Q: What chemical problem does this site on the circadian clock protein KaiB, from Persicimonas caeni, pose for a binder?

A: A short helix and its neighbouring loops mix nonpolar side chains with arginines and threonines. A binder has to cover the greasy surface without stranding the charged and polar groups beside it.

Q: The target's sequence is: MSVNVNSASDVSTSSKNLHVAGDTPAGTRPMNKPSDQTLQLRLYVAPNSRASTLARRNLETALDILQPHEADVEVVDVTEHPRRAARDGALVTPLLVRVQPEPRRKVGGTLEDQKSLLAVLSGLS

The starting design, an 86-residue minibinder, is: SEEEEKKLLKDYKRIIRRAIKFEDPEGRELGKAILEGIDLFAKKEEREKAKELFKKLLEIMKGFKDDPFILFSKAMMRDLIEEINQ

Folding the sequences together gives this model.
């Protein structure tokens, strides 16, 4: 039972994936789609940057701790993709952009404050 | 498309304007020249002038340390030069 730690009150069948509750109301639409648990991230980096290397490592560590069900992580080099960088305002790198879950969040720097990073990745901030 | 280009140039100008606020006087003058180049680029009849200005600025910027403002500005100007060369 590696997954339901904080739902310890959940001894029973009331698992949190509950669009299940019997199909009846007829084809329950997936309104509770796990998209709220899906992470979509972009990490803007610059070449030959120690800060960018540290941010990638710290992000990897945080994702290992969080164990998200699904994560899409894209690393974007601003010197190769200036148009994307401009669109996301990624002048100063490294810059982490959480595209999902909404609202969009931006965190600059080496991501060394693990507690704050985990809060962002889990949707708490 | 013309609408996509306008949006791109708006994004480029916004980021340069923000960067200028944190630069020393020399960096601010560089940023102002870049903004002039983007304004020239926006007018099809002025694109060759924009290209000439961007090439001159890129040459000048070889003497600058590659901080985030300089790195982005170089990448942005090269992107616009490539657009003109198409």
């Amino acid at each position: 039972m590696s997954v339901n730690v904080n739902s310890a009150s959940d001894v029973s069948t009331s698992s949190k994936n509950l669009h299940v509750a019997g199909d009846t109301p007829a084809g329950t639409r997936p309104m509770n789609k796990p998209s709220d648990q899906t992470l979509q991230l972009r990490l803007y980096v610059a070449p030959n940057s120690r800060a960018s290397t540290l941010a990638r490592r710290n992000l990897e560590t945080a994702l290992d701790i969080l164990q998200p069900h699904e994560a899409d992580v894209e690393v974007v080099d601003v010197t190769e993709h200036p148009r994307r960088a401009a669109r996301d305002g990624a002048l100063v790198t490294p810059l982490l952009v959480r595209v999902q879950p909404e609202p969009r969040r931006k965190v600059g720097g080496t991501l060394e404050d693990q507690k704050s990073l985990l809060a962002v990745l889990s949707g708490l901030s | 498309s013309e609408e996509e280009e306008k949006k791109l140039l708006k994004d480029y100008k916004r980021i340069i304007r923000r960067a200028i606020k944190f630069e020393d006087p020399e960096g601010r003058e560089l940023g102002k020249a870049i903004l002039e180049g983007i304004d020239l680029f926006a007018k099809k009849e002025e694109r060759e002038k924009a290209k000439e200005l961007f090439k001159k600025l890129l040459e000048i910027m070889k003497g600058f340390k590659d901080d985030p403002f300089i790195l982005f500005s170089k990448a942005m100007m090269r992107d616009l030069i490539e657009e003109i060369n198409q």

How do they meet?

A: Every structure and binding outcome here is computed, not measured. The binder's first and fourth helices lie against the target, mainly from Thr79 to Leu91. Each step mutates the template, meaning the best design so far, and is compared with it.

Q: How does F72V rate as a change to the binder?

A: Harmful, by prediction. Phe72, on the fourth helix, rests against the target's Pro82 and Ala86. Valine meets Val78 instead, and is probably too short to cover the surface that the ring does.

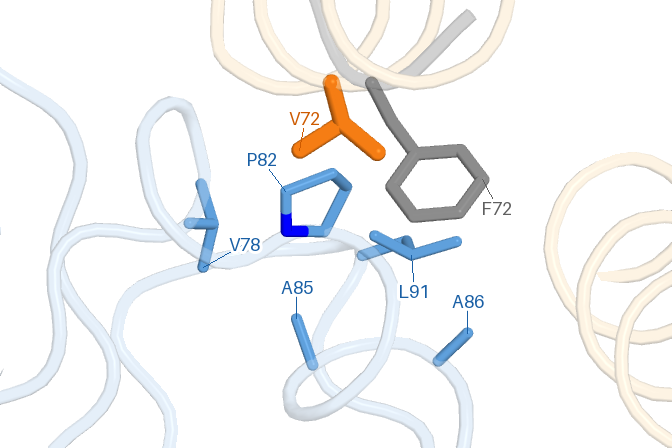
F72V near the target's Val78, Pro82 and Ala86, with the old side chain gray, the new one orange and target residues blue. These views use one predicted model apiece and draw its polar contacts as dashes; a bond that most other predictions lack is treated as absent in the text.

Q: Does I15L, on the first helix, disrupt association?

A: No, predicted association improves, and Leu15 enters the template. Both side chains touch the target's Gly89 and Leu91, and leucine adds Ala86. Branching farther from the backbone may suit this patch.

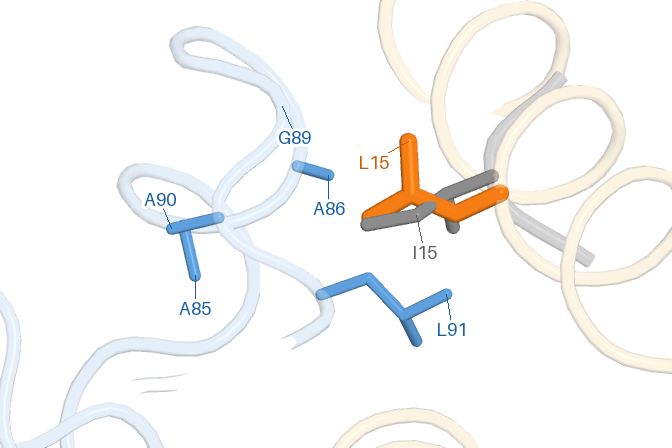
I15L beside the target's Ala86, Gly89 and Leu91.

Q: What happens to affinity with A75G?

A: Predicted affinity falls sharply. Ala75, on the fourth helix, nestles against the target's Thr79 and Pro82, which glycine only grazes. Removing the methyl group probably leaves a gap and may loosen the helix.

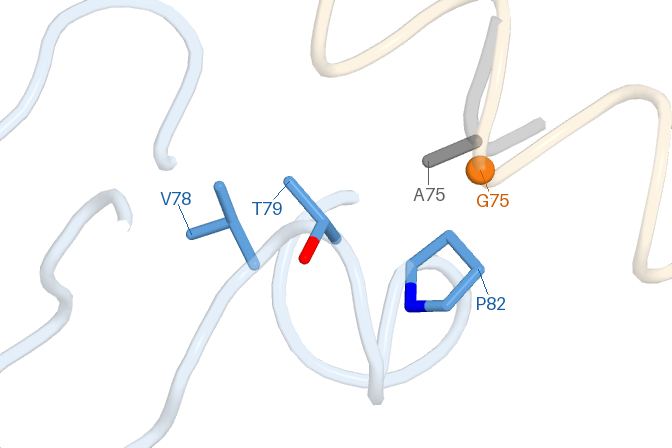
A75G beside the target's Thr79 and Pro82.

Q: Would A75E be a gain or a loss?

A: A large predicted loss. Alanine's fit against the target's Thr79 and Pro82 gives way to a complex that cannot be modelled reliably. A longer, charged side chain plausibly has no room there.

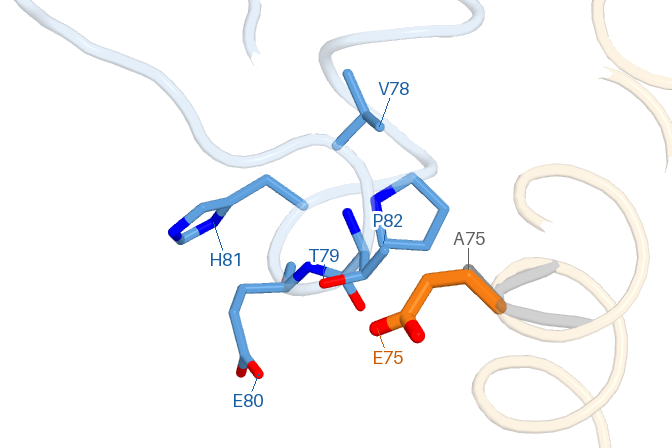
A75E laid onto the template's pose, near the target's Thr79, Glu80 and Pro82.

Q: If L15I and R18E are made together, does binding suffer?

A: Yes, binding is expected to suffer. Ile15 keeps leucine's partners, the target's Ala86, Gly89 and Leu91. Position 18, on the same helix, trades a faint touch on Gly89 for one on Leu91, while the binder's Ala19 loses Leu91. The decline fits the earlier preference for leucine, but neither mutation's share is isolated.

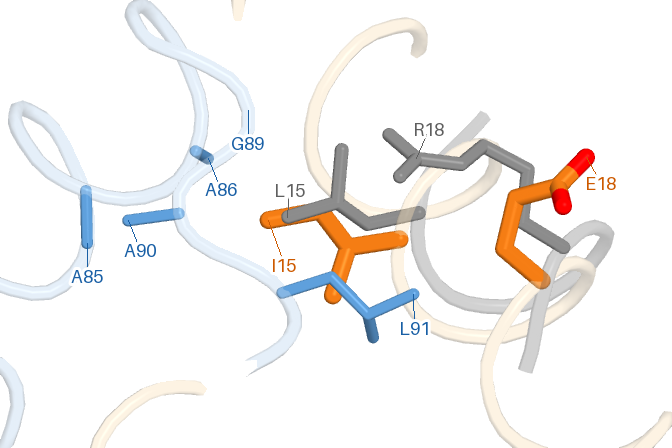
L15I and R18E near the target's Ala86, Gly89 and Leu91.

Q: Should we expect L71Q with M76F to improve the binder?

A: No, expect a steep decline. On the template's fourth helix, Leu71 leans on the target's Thr79 and Met76 brushes Pro82. The variant has no dependable placement. Added polarity at 71, added bulk at 76, or both could be responsible.

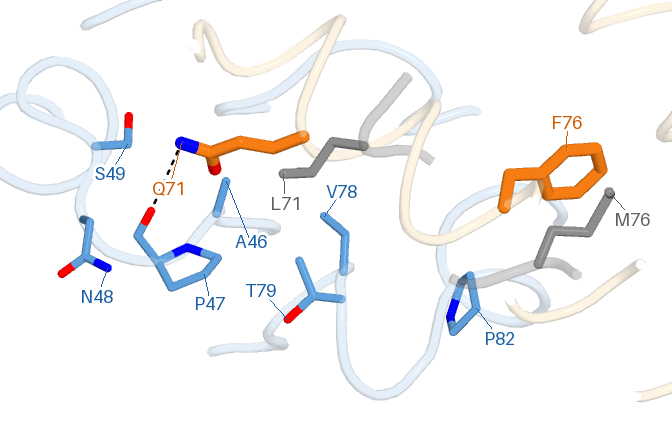
L71Q and M76F near the target's Val78, Thr79 and Pro82.

Q: How would you rate R18Q?

A: Neutral, most likely, in the predictions. Arg18 only skims the target's Gly89, and glutamine finds no lasting partner, so there seems little to lose. The template keeps arginine.

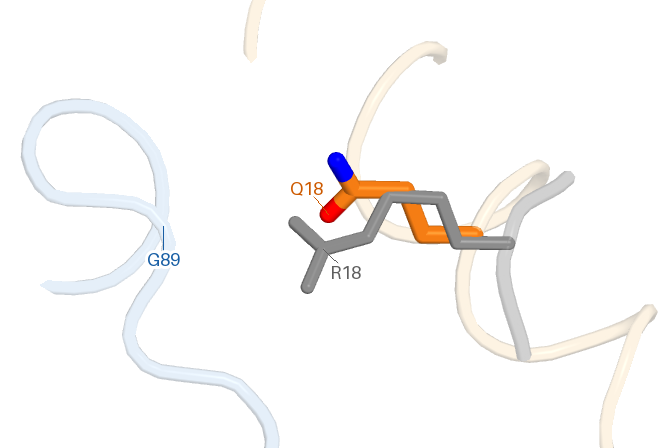
R18Q near the target's Gly89.

Q: Does A75R disrupt association?

A: Yes, severely, according to the predictions. Where alanine sits against the target's Thr79 and Pro82, arginine leaves the binding arrangement uncertain. With both charges faring badly, size looks like a shared problem.

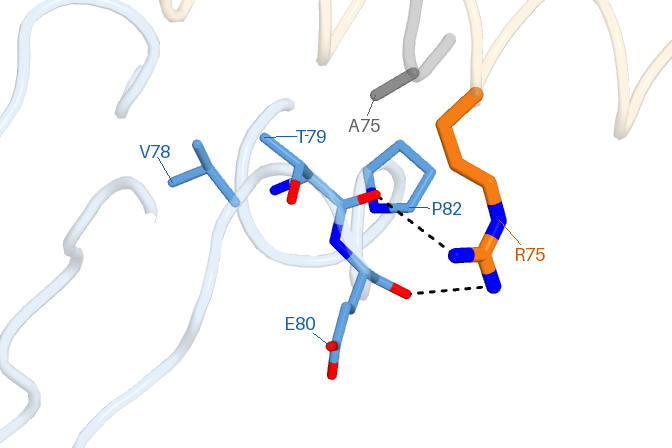
A75R near the target's Thr79, Glu80 and Pro82.

Q: What does A19V do to affinity?

A: Computed affinity drops steeply. Alanine and valine at this first-helix position both touch the target's Leu91, so the contacts don't explain it. Valine's branch might crowd the fit or strain the helix.

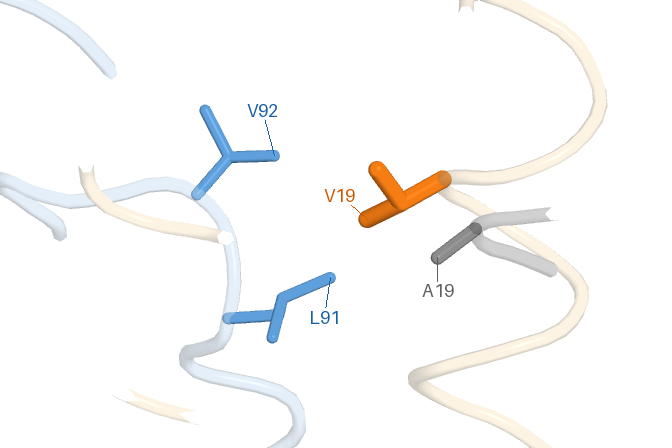
A19V beside the target's Leu91 and Val92.

Q: Is R14F a gain or a loss?

A: A predicted loss. Arg14, on the first helix, just reaches the target's Ala86, while phenylalanine makes no consistent contact. So faint a touch hardly accounts for the result; a greasy ring may simply be left exposed.

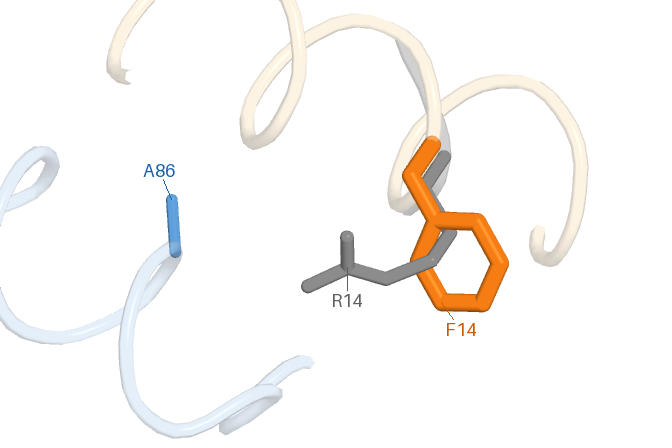
R14F near the target's Ala86.

Q: Would binding suffer with A75L?

A: Yes, modelled binding suffers badly. Leucine keeps the target's Thr79 but loses Pro82. The binder's Tyr12 also loses Pro82, and its Ala19 loses Leu91. Even uncharged bulk seems to wedge the surfaces apart, which suggests a space sized for a methyl group.

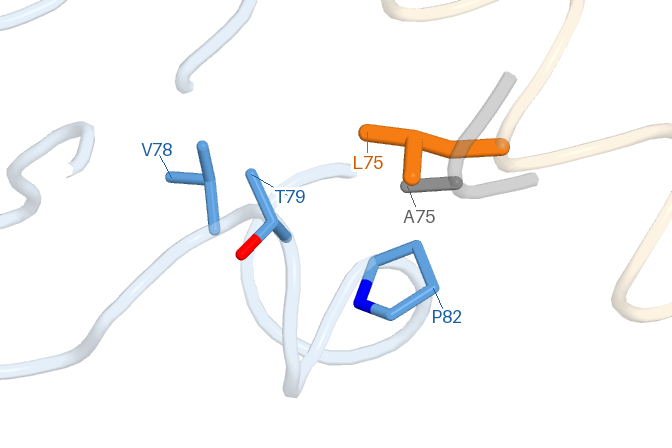
A75L beside the target's Val78, Thr79 and Pro82.

Q: Should we expect improvement from L71E?

A: No, expect a large decline. Leucine's packing against the target's Thr79 dwindles to a glancing touch, and the binder's Lys7 comes near the target's Arg87, positive against positive. Position 71 probably needs a nonpolar side chain, which also fits the earlier variant containing glutamine.

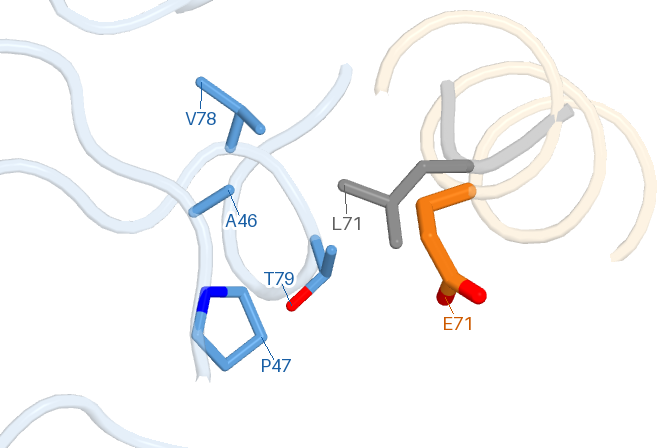
L71E near the target's Ala46, Val78 and Thr79.

Q: How does E23D rate?

A: Most likely harmful to predicted binding. Neither acid at this binder loop position holds a contact with the target, so the interface offers no explanation. An effect on the loop's shape is possible.

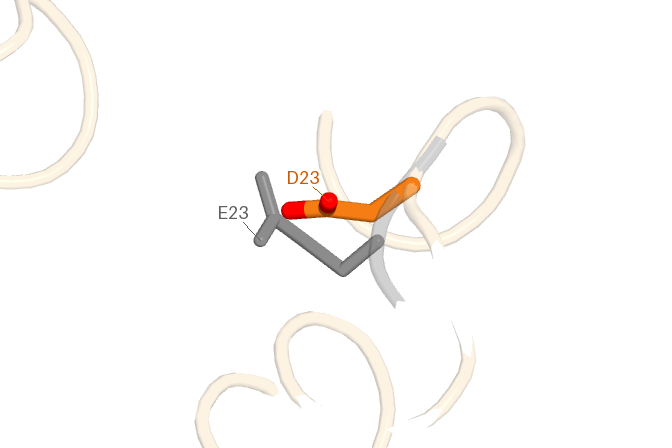
E23D, with no target residue close enough to be drawn.

Q: Do L15M and K55E together disrupt association?

A: No, predicted association improves greatly, and both join the template. Met15 keeps the target's Ala86, Gly89 and Leu91 and adds Ala90, while the binder's Pro68 picks up Leu91. A flexible, unbranched chain may follow this loop more closely. Position 55, on the third helix, has no stable target contact before or after, but the charge reversal could still matter, so neither mutation takes sole credit.

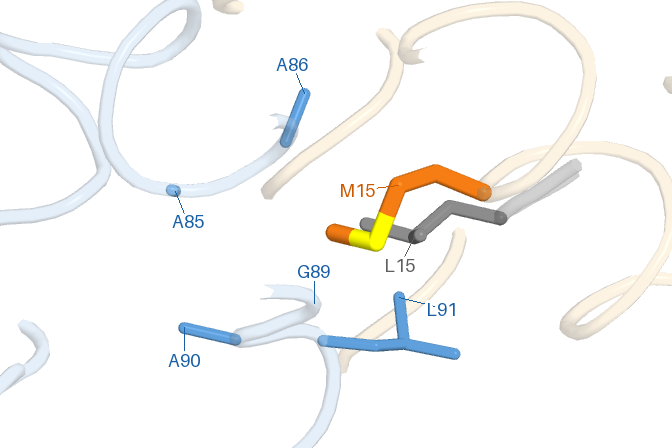
L15M beside the target's Ala86, Gly89, Ala90 and Leu91.

Q: What happens to affinity with D79E?

A: Predicted affinity falls a long way. The binder's Asp79, on the fourth helix, packs against the target's Pro82 and Arg83 and forms a salt bridge with that arginine. Glutamate keeps the bridge and Pro82 but loses the packing on Arg83. The binder's Tyr12 also loses Pro82, and its Pro68 loses Leu91 and Val92. The extra methylene seems to shift the whole fit.

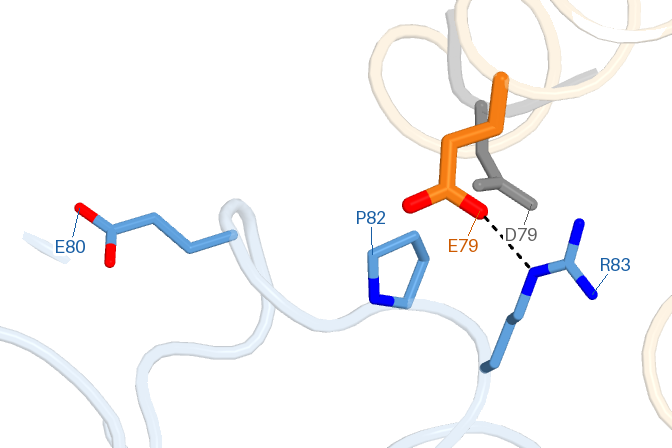
D79E beside the target's Pro82 and Arg83.

Q: Would D11G be a gain or a loss?

A: A heavy loss, by prediction. Asp11, on the first helix, lies against the target's Ala86, and with glycine no convincing complex emerges. Lost packing, lost negative charge near the target's Arg87 or a floppier helix could each contribute.

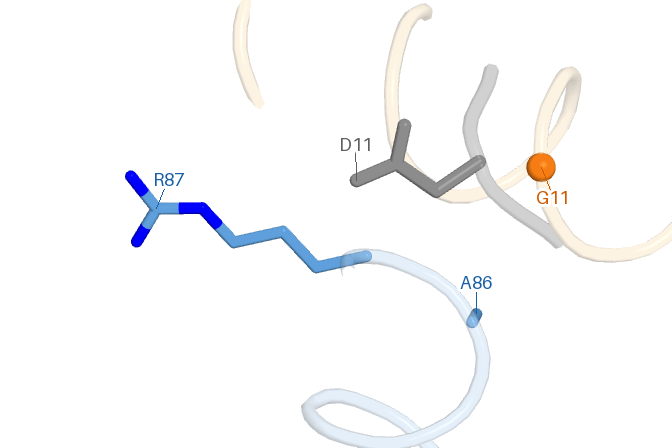
D11G near the target's Ala86 and Arg87.

Q: If P68D is made, does binding suffer?

A: No, binding is predicted to improve, and Asp68 enters the template. Pro68, on the fourth helix, touches the target's Leu91 and Val92. Aspartate gives up Leu91, keeps Val92 and hydrogen-bonds to both the backbone and side chain of Thr93. The binder's Asp11 also gains contact with the target's Arg87. The new hydrogen bonds, which proline's ring cannot offer, plausibly outweigh the lost packing.

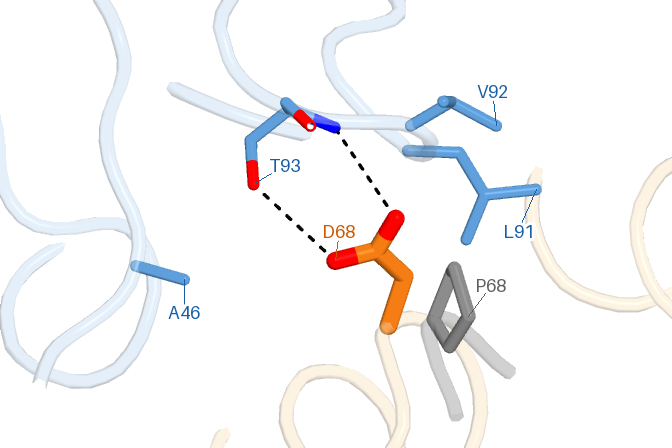
P68D beside the target's Leu91, Val92 and Thr93.

Q: Which design is best overall?

A: The one carrying I15M, K55E and P68D. Its predicted binding is far better than the start's, and its interface is modelled with confidence. Its sequence is: SEEEEKKLLKDYKRMIRRAIKFEDPEGRELGKAILEGIDLFAKKEEREKAKELFEKLLEIMKGFKDDDFILFSKAMMRDLIEEINQ

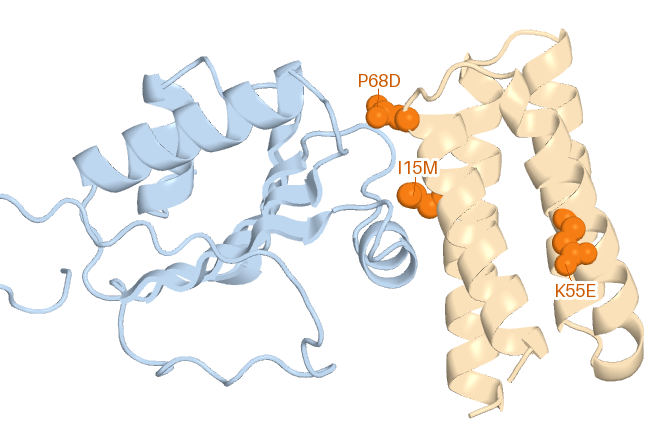
The whole final complex, target pale blue and binder pale orange, with side chains that differ from the start as orange spheres.

Q: So what does this target want from a binder?

A: The predictions favor close nonpolar packing through the middle. On the binder, that means phenylalanine at 72 over the target's Pro82, Ala86 and Leu91, leucine at 71 against Thr79, and alanines at 75 and 19. At 15, leucine is preferred to isoleucine, and methionine does best, though only seen alongside Glu55. The binder's Leu8 and Tyr12 add packing on the target's helix, but no step varies them.

Around that centre, the predictions favor short acids: Asp79 paired with the target's Arg83, Asp11 with Arg87, and Asp68 hydrogen-bonded to Thr93. The binder's Glu83 also pairs with the target's Arg83. The binder's Arg18 ends up hydrogen-bonded to the backbone of the target's Gly89, although glutamine is tolerated there in an earlier template.

The predictions argue against added bulk at 19 or 75, glycine at 11 or 75, valine at 72, an acid at 71 and a longer acid at 79. Phenylalanine at 14 and aspartate at 23 also fare worse, for less clear reasons. At this site, a side chain's length and shape appear to matter as much as its charge.